A binder for the Paenibacillus damage-inducible protein DinB faces a mixed chemical surface. Hydrophobic and aromatic side chains lie among threonines, histidines and charged residues, so the binder has to cover the greasy patches without leaving buried polar groups short of partners.

The target sequence is: MNILTSQYEMIKRTRESLFRMCETMSPAAYLQTANALGGESIRNLHVHVTDCYRVWLGVRGLGRSIPKLKPESIRDVQEMRALFAKTDLLVDDFLHKFKDNWDADIQASWMSETAELSELWLFTHCTTHEFHHRGQITKIARLLGTIPPKMNLSKIK

The starting design, a 65-residue minibinder, is: LEENYDVDNEEDRDRFYDLLGQYSGGDSPESDEDPSSMSGNPPQSPEEAMALVRLRHSFLKRLLA

A model of the two together, with the target as the first chain:
């Protein structure tokens, strides 16, 4: 079994706690972009996480044409869940295409010299980026006065 | 990399996310900007990338246990 595929399933499962936290917020708090928040909202950061997957795995990894998404088109957490569900299909396609050759070389145009990037690098970049922003989302929620319930996802039955 | 996180402790979770932020490459991969303007230090080798994957894998297992 490919460790990257196994890890992405756990990433999807653990993302649920952040969705549940966001669902305890008022819709206005989820969308709030006040200066006290560094000009970002939780909604914008959530969309930004999906943008990284779409561009790096979709465009660069799979060679697809994917139009930009305006963050304002996502108006609540339920729509954000749907956007992540679509993004997950793309990530699953990427992992399936490279499951037997996860260190295959893939060109990246932003590197300082001609470089070959593996699906390992592309996956690692996107998933590390998501976890960084999970931290930012949690910190913003605390600044807005949201006290997320402690969740033990392993005991949900 | 640090192995001793209590995933039920909010401050330890924040420390883990902050650690990963040090390796976050860039926010706008469509940009034609110089890669040296990236805010993080993305992994520079397959070994470093795999180390991040394994570290995150361990963290995720603890969250789900």
């Amino acid at each position: 079994m490919n460790i990257l595929t196994s890890q992405y399933e756990m990433i999807k499962r653990t993302r649920e706690s952040l969705f549940r936290m966001c669902e305890t917020m008022s819709p206005a708090a989820y969308l709030q972009t006040a200066n006290a928040l560094g000009g970002e909202s939780i909604r914008n950061l959530h969309v930004h996480v999906t943008d990284c997957y779409r561009v790096w795995l979709g465009v660069r990894g799979l060679g697809r044409s994917i139009p930009k998404l305006k963050p304002e088109s996502i108006r609540d957490v339920q729509e954000m869940r749907a956007l992540f569900a679509k993004t997950d299909l793309l990530v699953d396609d990427f992992l399936h295409k490279f499951k037997d050759n996860w260190d295959a070389d893939i060109q990246a145009s932003w590197m300082s010299e001609t470089a070959e990037l593996s699906e390992l690098w592309l996956f690692t970049h996107c998933t590390t980026h998501e976890f960084h922003h999970r931290g930012q989302i949690t910190k913003i929620a605390r600044l807005l006065g949201t006290i997320p319930p402690k969740m033990n996802l392993s005991k949900i039955k | 990399l640090e192995e001793n996180y209590d995933v039920d402790n909010e401050e330890d979770r924040d420390r883990f996310y902050d650690l990963l932020g040090q390796y976050s490459g860039g926010d706008s991969p469509e940009s034609d900007e110089d890669p040296s303007s990236m805010s993080g230090n993305p992994p520079q080798s397959p070994e470093e990338a795999m180390a991040l994957v394994r570290l995150r894998h361990s963290f995720l297992k603890r969250l789900l246990a």

All structures and outcomes here are computed predictions, untested by experiment.

At the start, the binder's helix 3 lays Val53, His57, Leu60 and Leu64 along the target helix running from Ile3 to Thr14, while its Arg56 hydrogen-bonds to target Gln7, Thr127 and Thr128. Binder helix 1 covers target Phe131 and forms salt bridges with Lys139 and Arg142. Loops and a short helix 2 connect the two. Each trial mutates the current lead, initially this design, and is judged against it.

Trial 1, E10S/L52P/R54E, ranks far worse, with no reliable pose. In the lead, Glu10 pairs with target Arg142, Leu52 rests on target Thr124, and Arg54 only grazes the target. Proline probably disrupts helix 3, though serine's inability to keep the salt bridge may also matter.

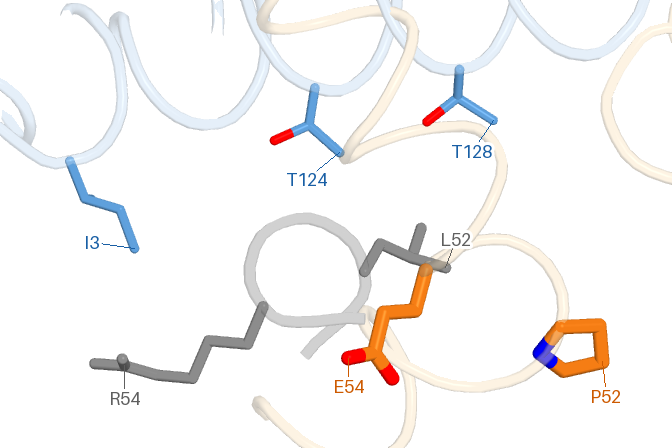
L52P and R54E overlaid on the earlier pose near target Ile3, Thr124 and Thr128, with old side chains gray, new ones orange and target residues blue. Throughout, dashed lines are the polar contacts of just the one model drawn; the description keeps to bonds found in a majority of the models.

With D8P/M50L/L64R in trial 2, the modelled interface deteriorates sharply and the binder's placement becomes uncertain. The original residues contact target Lys150, Leu120 and a patch around Met10, respectively. That last patch includes Arg13, so replacing leucine with another positive charge is a plausible cause.

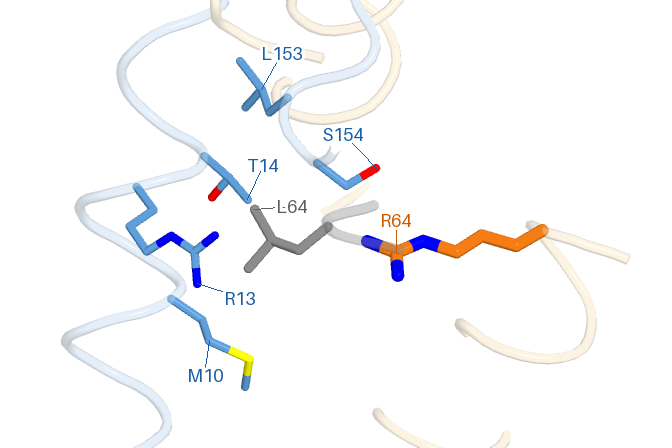
L64R overlaid on the earlier pose beside target Met10, Arg13 and Thr14.

Trial 3 brings D27P/P29E/K61H and ranks far worse, giving no dependable pose. Binder Lys61 had lain against target Met10, whereas Asp27 and Pro29 had little or no contact. These sparse contacts explain little; moving a proline may reshape the loop.

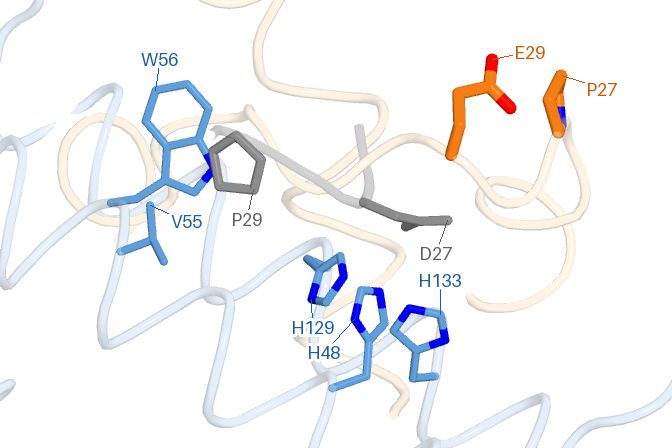
D27P and P29E overlaid on the earlier pose near target His48, His129 and His133.

D8I/L60I/A65E, in trial 4, ranks worse. Binder positions 8 and 65 let go of target Lys150 and Ser154. Ile60 keeps most of leucine's contacts but misses target Thr14, and binder Arg56 and Phe59 come away from target Phe131. Isoleucine branches nearer the backbone, which may disturb this closely fitted cluster.

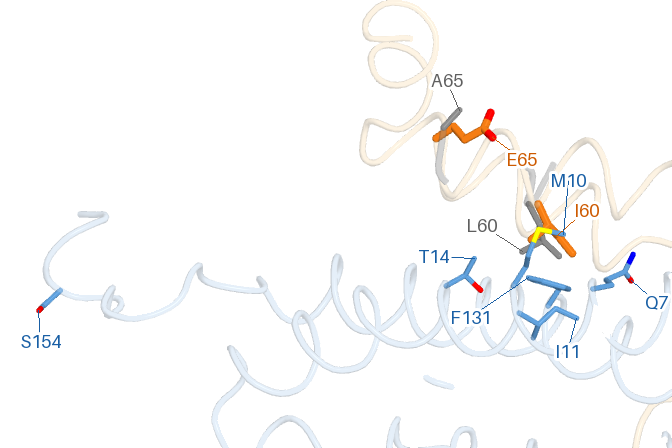
L60I and A65E with target Met10, Thr14, Phe131 and Ser154.

In trial 5, P29Q/V53A/L60I ranks far worse, and the binder cannot be placed with confidence. Val53 had covered target Ile3 and Leu4. Alanine offers them less hydrophobic surface, perhaps compounding any poor fit of Ile60 further along the same helix face.

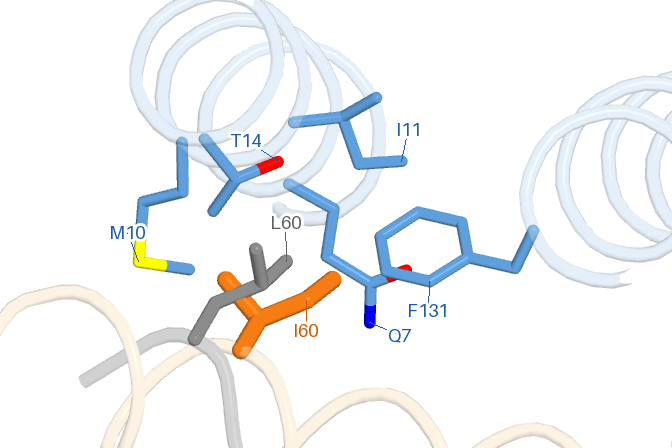
L60I among target Gln7, Met10, Ile11, Thr14 and Phe131.

Trial 6 makes S24V/V53W/K61V, and the modelled interface deteriorates greatly, leaving no trustworthy pose. Tryptophan may be too large for the space beside target Ile3 and Leu4. The new valines also alter residues that touched target His132 and Met10, so the blame cannot be assigned.

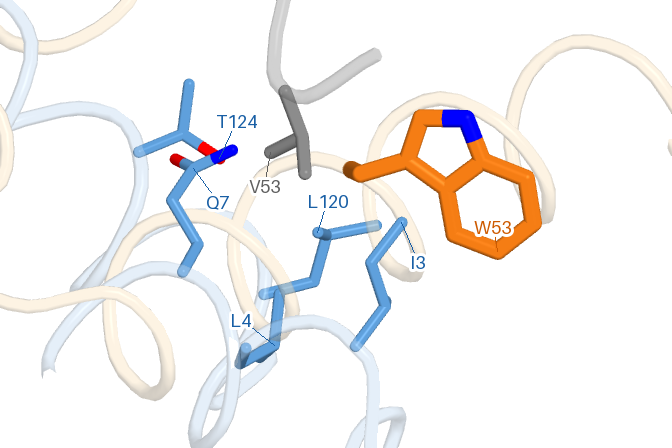
V53W overlaid on the earlier pose near target Ile3, Leu4 and Leu120.

P29Q/E30Y/H57V ranks worse in trial 7. Neither new loop residue finds much to hold. Val57 still touches target Gln7 and Met10, but loses histidine's hydrogen bond to Gln7 and its reach to Ile3 and Ser6, and the pose shifts. A polar ring here may help keep the helices in register.

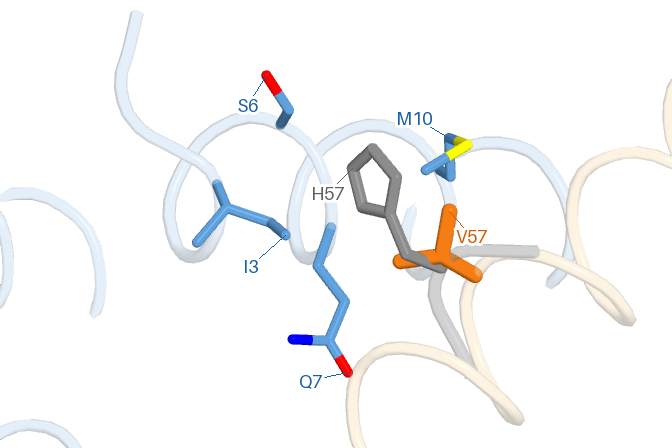
H57V beside target Ile3, Ser6, Gln7 and Met10.

Trial 8, E10Y/V53A/L60T, ranks far worse and yields no credible pose. Tyrosine cannot replace the charge pair with target Arg142, while alanine and threonine thin the hydrophobic face of helix 3. Weakening two regions together probably accounts for the drop.

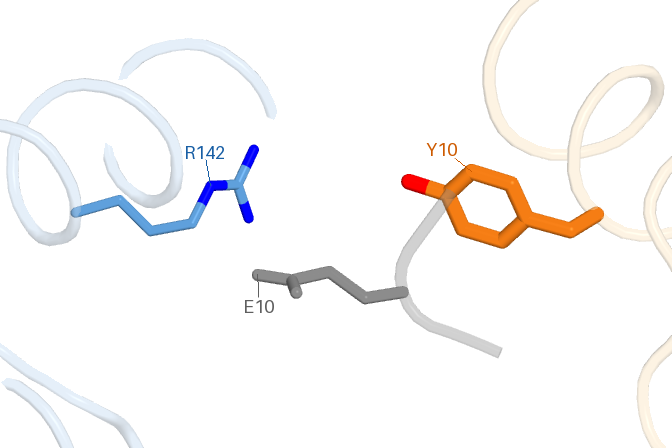
E10Y overlaid on the earlier pose beside target Arg142.

Under L52Q/L64F in trial 9, the modelled interface deteriorates severely, and the pose is unresolved. Glutamine puts a polar amide where leucine met target Thr124, and phenylalanine puts a rigid ring where leucine met target Met10, Arg13 and Thr14. Either could spoil the fit.

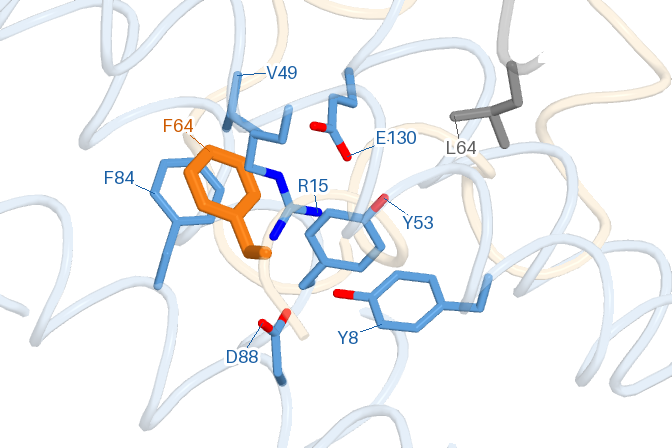
L64F overlaid on the earlier pose, with target residues including Tyr8, Arg15 and Glu130.

Trial 10 brings E33W/A65Q and ranks better. Glu33 had no stable partner, but Trp33 settles against target Asp51, Val55 and Lys68, and its neighbour Asp32 now meets target Cys52. Gln65 loses the backbone hydrogen bond to target Ser154. Tryptophan is thus the likelier contributor, adding a broad ring and removing a negative charge near an aspartate. Both mutations pass into the current lead.

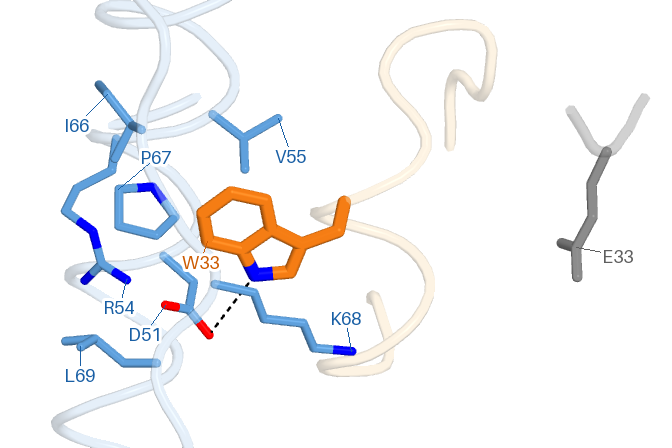
E33W near target Asp51, Val55 and Lys68, with the old binder overlaid on the new pose.

In trial 11, G21E/P29N/W33M ranks worse. Glu21 gains contact with target His132, and Asn29 makes a backbone hydrogen bond with target His48. Met33, however, retains target Asp51 and Val55 without reaching Lys68, suggesting that a slim, flexible chain substitutes poorly for the indole.

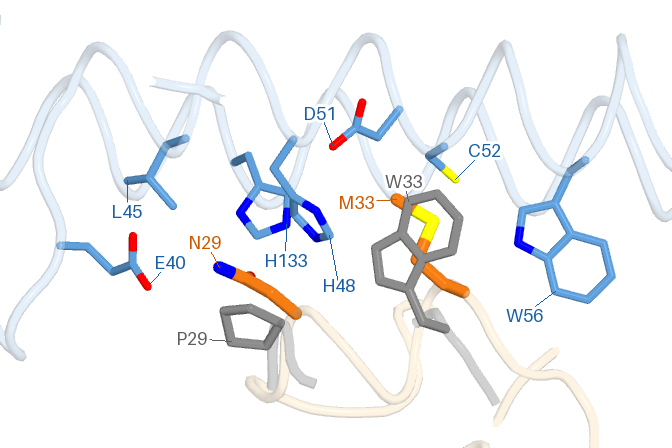
W33M and P29N near target His48, Asp51 and Cys52, with the old binder overlaid on the new pose.

With D32E/L64F in trial 12, the modelled interface deteriorates. Glu32 lies against target His48 and Cys52 but lacks aspartate's hydrogen bond to His48, while remaining negative near target Asp51. Phe64 keeps leucine's contacts and adds target Leu153. The lost bond may matter, but the contacts give no clear explanation.

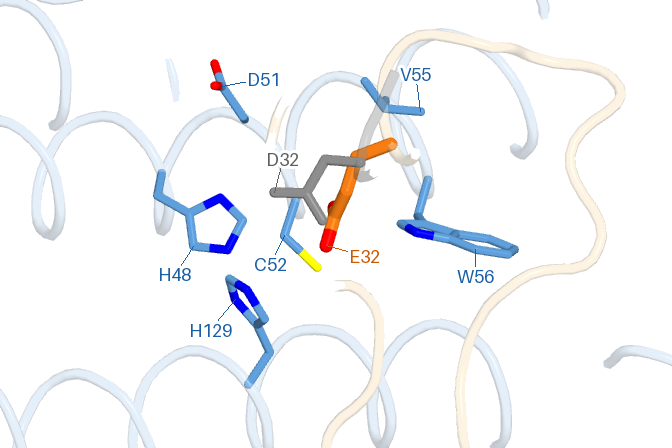
D32E beside target His48, Asp51 and Cys52.

Trial 13 makes D32L/Q44L/V53F, and the modelled interface improves. Asp32 had hydrogen-bonded to target His48 but sat near the like charge of Asp51. Leu32 instead nestles against target Asp51, Cys52 and Val55, with a backbone hydrogen bond to Arg60, plausibly exchanging repulsion for hydrophobic packing. Where Gln44 only brushed the target, Leu44 meets its Trp121 through packing and a backbone hydrogen bond.

Phe53 keeps valine's contacts and extends to target Leu120 and Phe123, apparently filling spare room. The pose shifts, and binder Asp27 gains hydrogen bonds to target Trp56 and His125. No single mutation can be credited, and all three join the current lead.

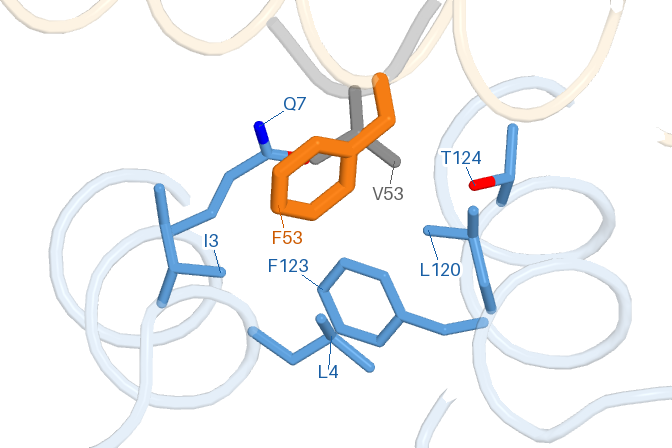
V53F among target Ile3, Leu4, Gln7, Leu120 and Phe123.

S24F/P46R, in trial 14, ranks far worse. Ser24 had touched target His132; Phe24 lies on target His125 and Thr128 instead. Arg46 adds a salt bridge to target Asp105, but helix 1 loses contacts with target Phe131 and Arg134, and binder Asp27 loses its bond to target Trp56. The bulky ring may wedge its neighbours away.

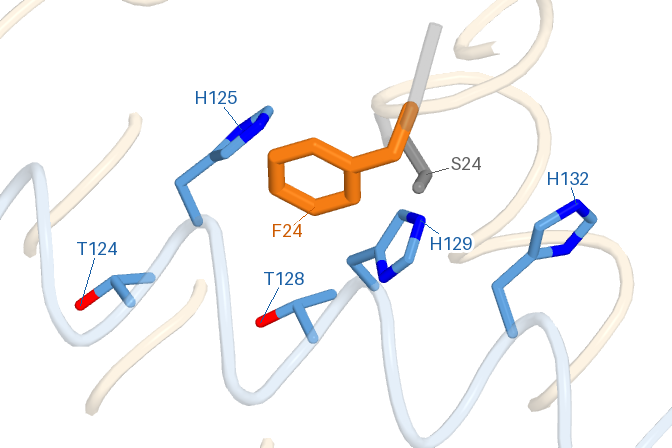
S24F beside target His125, Thr128 and His132.

Trial 15, L32M/H57N, ranks worse. Met32 covers the same residues as leucine, but target Arg60 loses its hydrogen bonds to this position and to binder Ser37. Asn57 preserves the hydrogen bond to target Gln7 while giving up packing on Ile3, Gln7 and Met10. Together with H57V, this suggests that histidine supplies both polarity and shape, although neither mutation is tested alone.

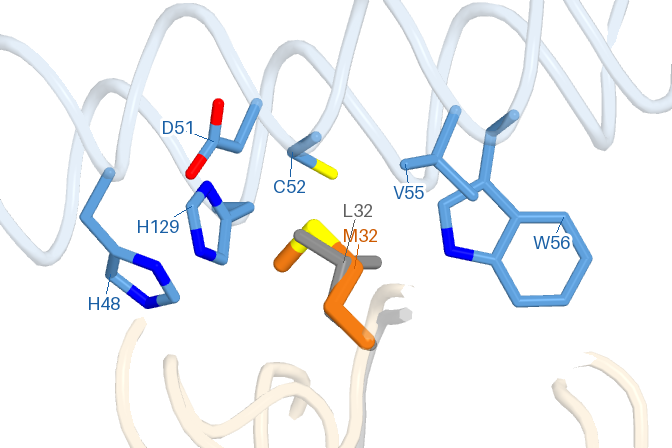
L32M near target Asp51, Cys52 and Val55.

In trial 16, S39A/N41V leaves the ranking essentially unchanged, and the current lead stays. Both positions at most skim the target, before and after. Nearby, binder contacts with target Trp110 and Arg60 give way to others with Arg54 and Trp56, apparently an even exchange.

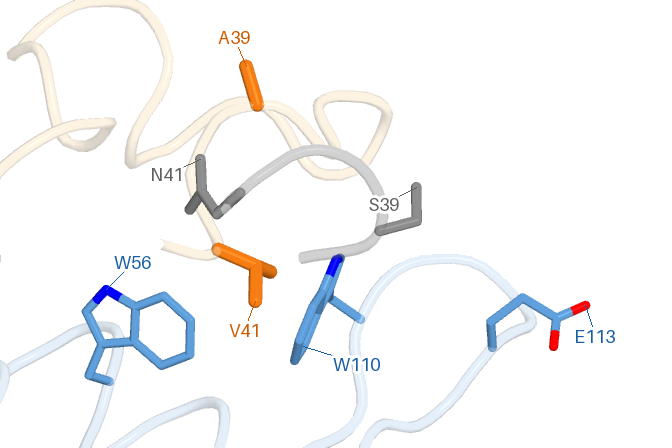
N41V and S39A near target Trp56, Trp110 and Glu113.

The best design is therefore the one from trial 13, carrying D32L/E33W/Q44L/V53F/A65Q. It ranks far better than the start, and its interface is predicted with confidence. Its sequence is: LEENYDVDNEEDRDRFYDLLGQYSGGDSPESLWDPSSMSGNPPLSPEEAMALFRLRHSFLKRLLQ

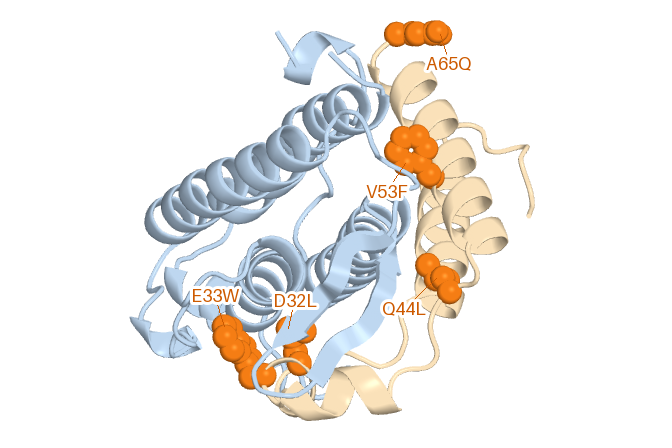
The final complex, with the target pale blue, the binder pale orange and side chains that differ from the start as orange spheres.

The predictions favor a binder whose helix 3 presents a fitted hydrophobic face: phenylalanine at 53 between target Ile3, Leu4, Leu120 and Phe123, and leucines at 52, 60 and 64. Within that face, binder Arg56 and His57 supply hydrogen bonds to target Gln7. Helix 1 retains Phe16, Tyr17 and Leu20 around target Phe131, with acids at 10, 14 and 18 facing target Arg142 and Lys139. In the loops, the favored side chains are leucine at 32 and tryptophan at 33 over target Asp51 and Val55, leucine at 44 against target Trp121, and a small serine at 24.

The predictions disfavor designs with proline inside helix 3, acids at 32 or 33, bulk at 24, alanine or tryptophan at 53, or the tested replacements for binder Glu10, His57, Leu60 and Leu64. Since the mutations come in groups, each preference is an inference. Overall, the predictions favor adding hydrophobic contact while keeping the main packing and hydrogen bonds of helices 1 and 3 intact.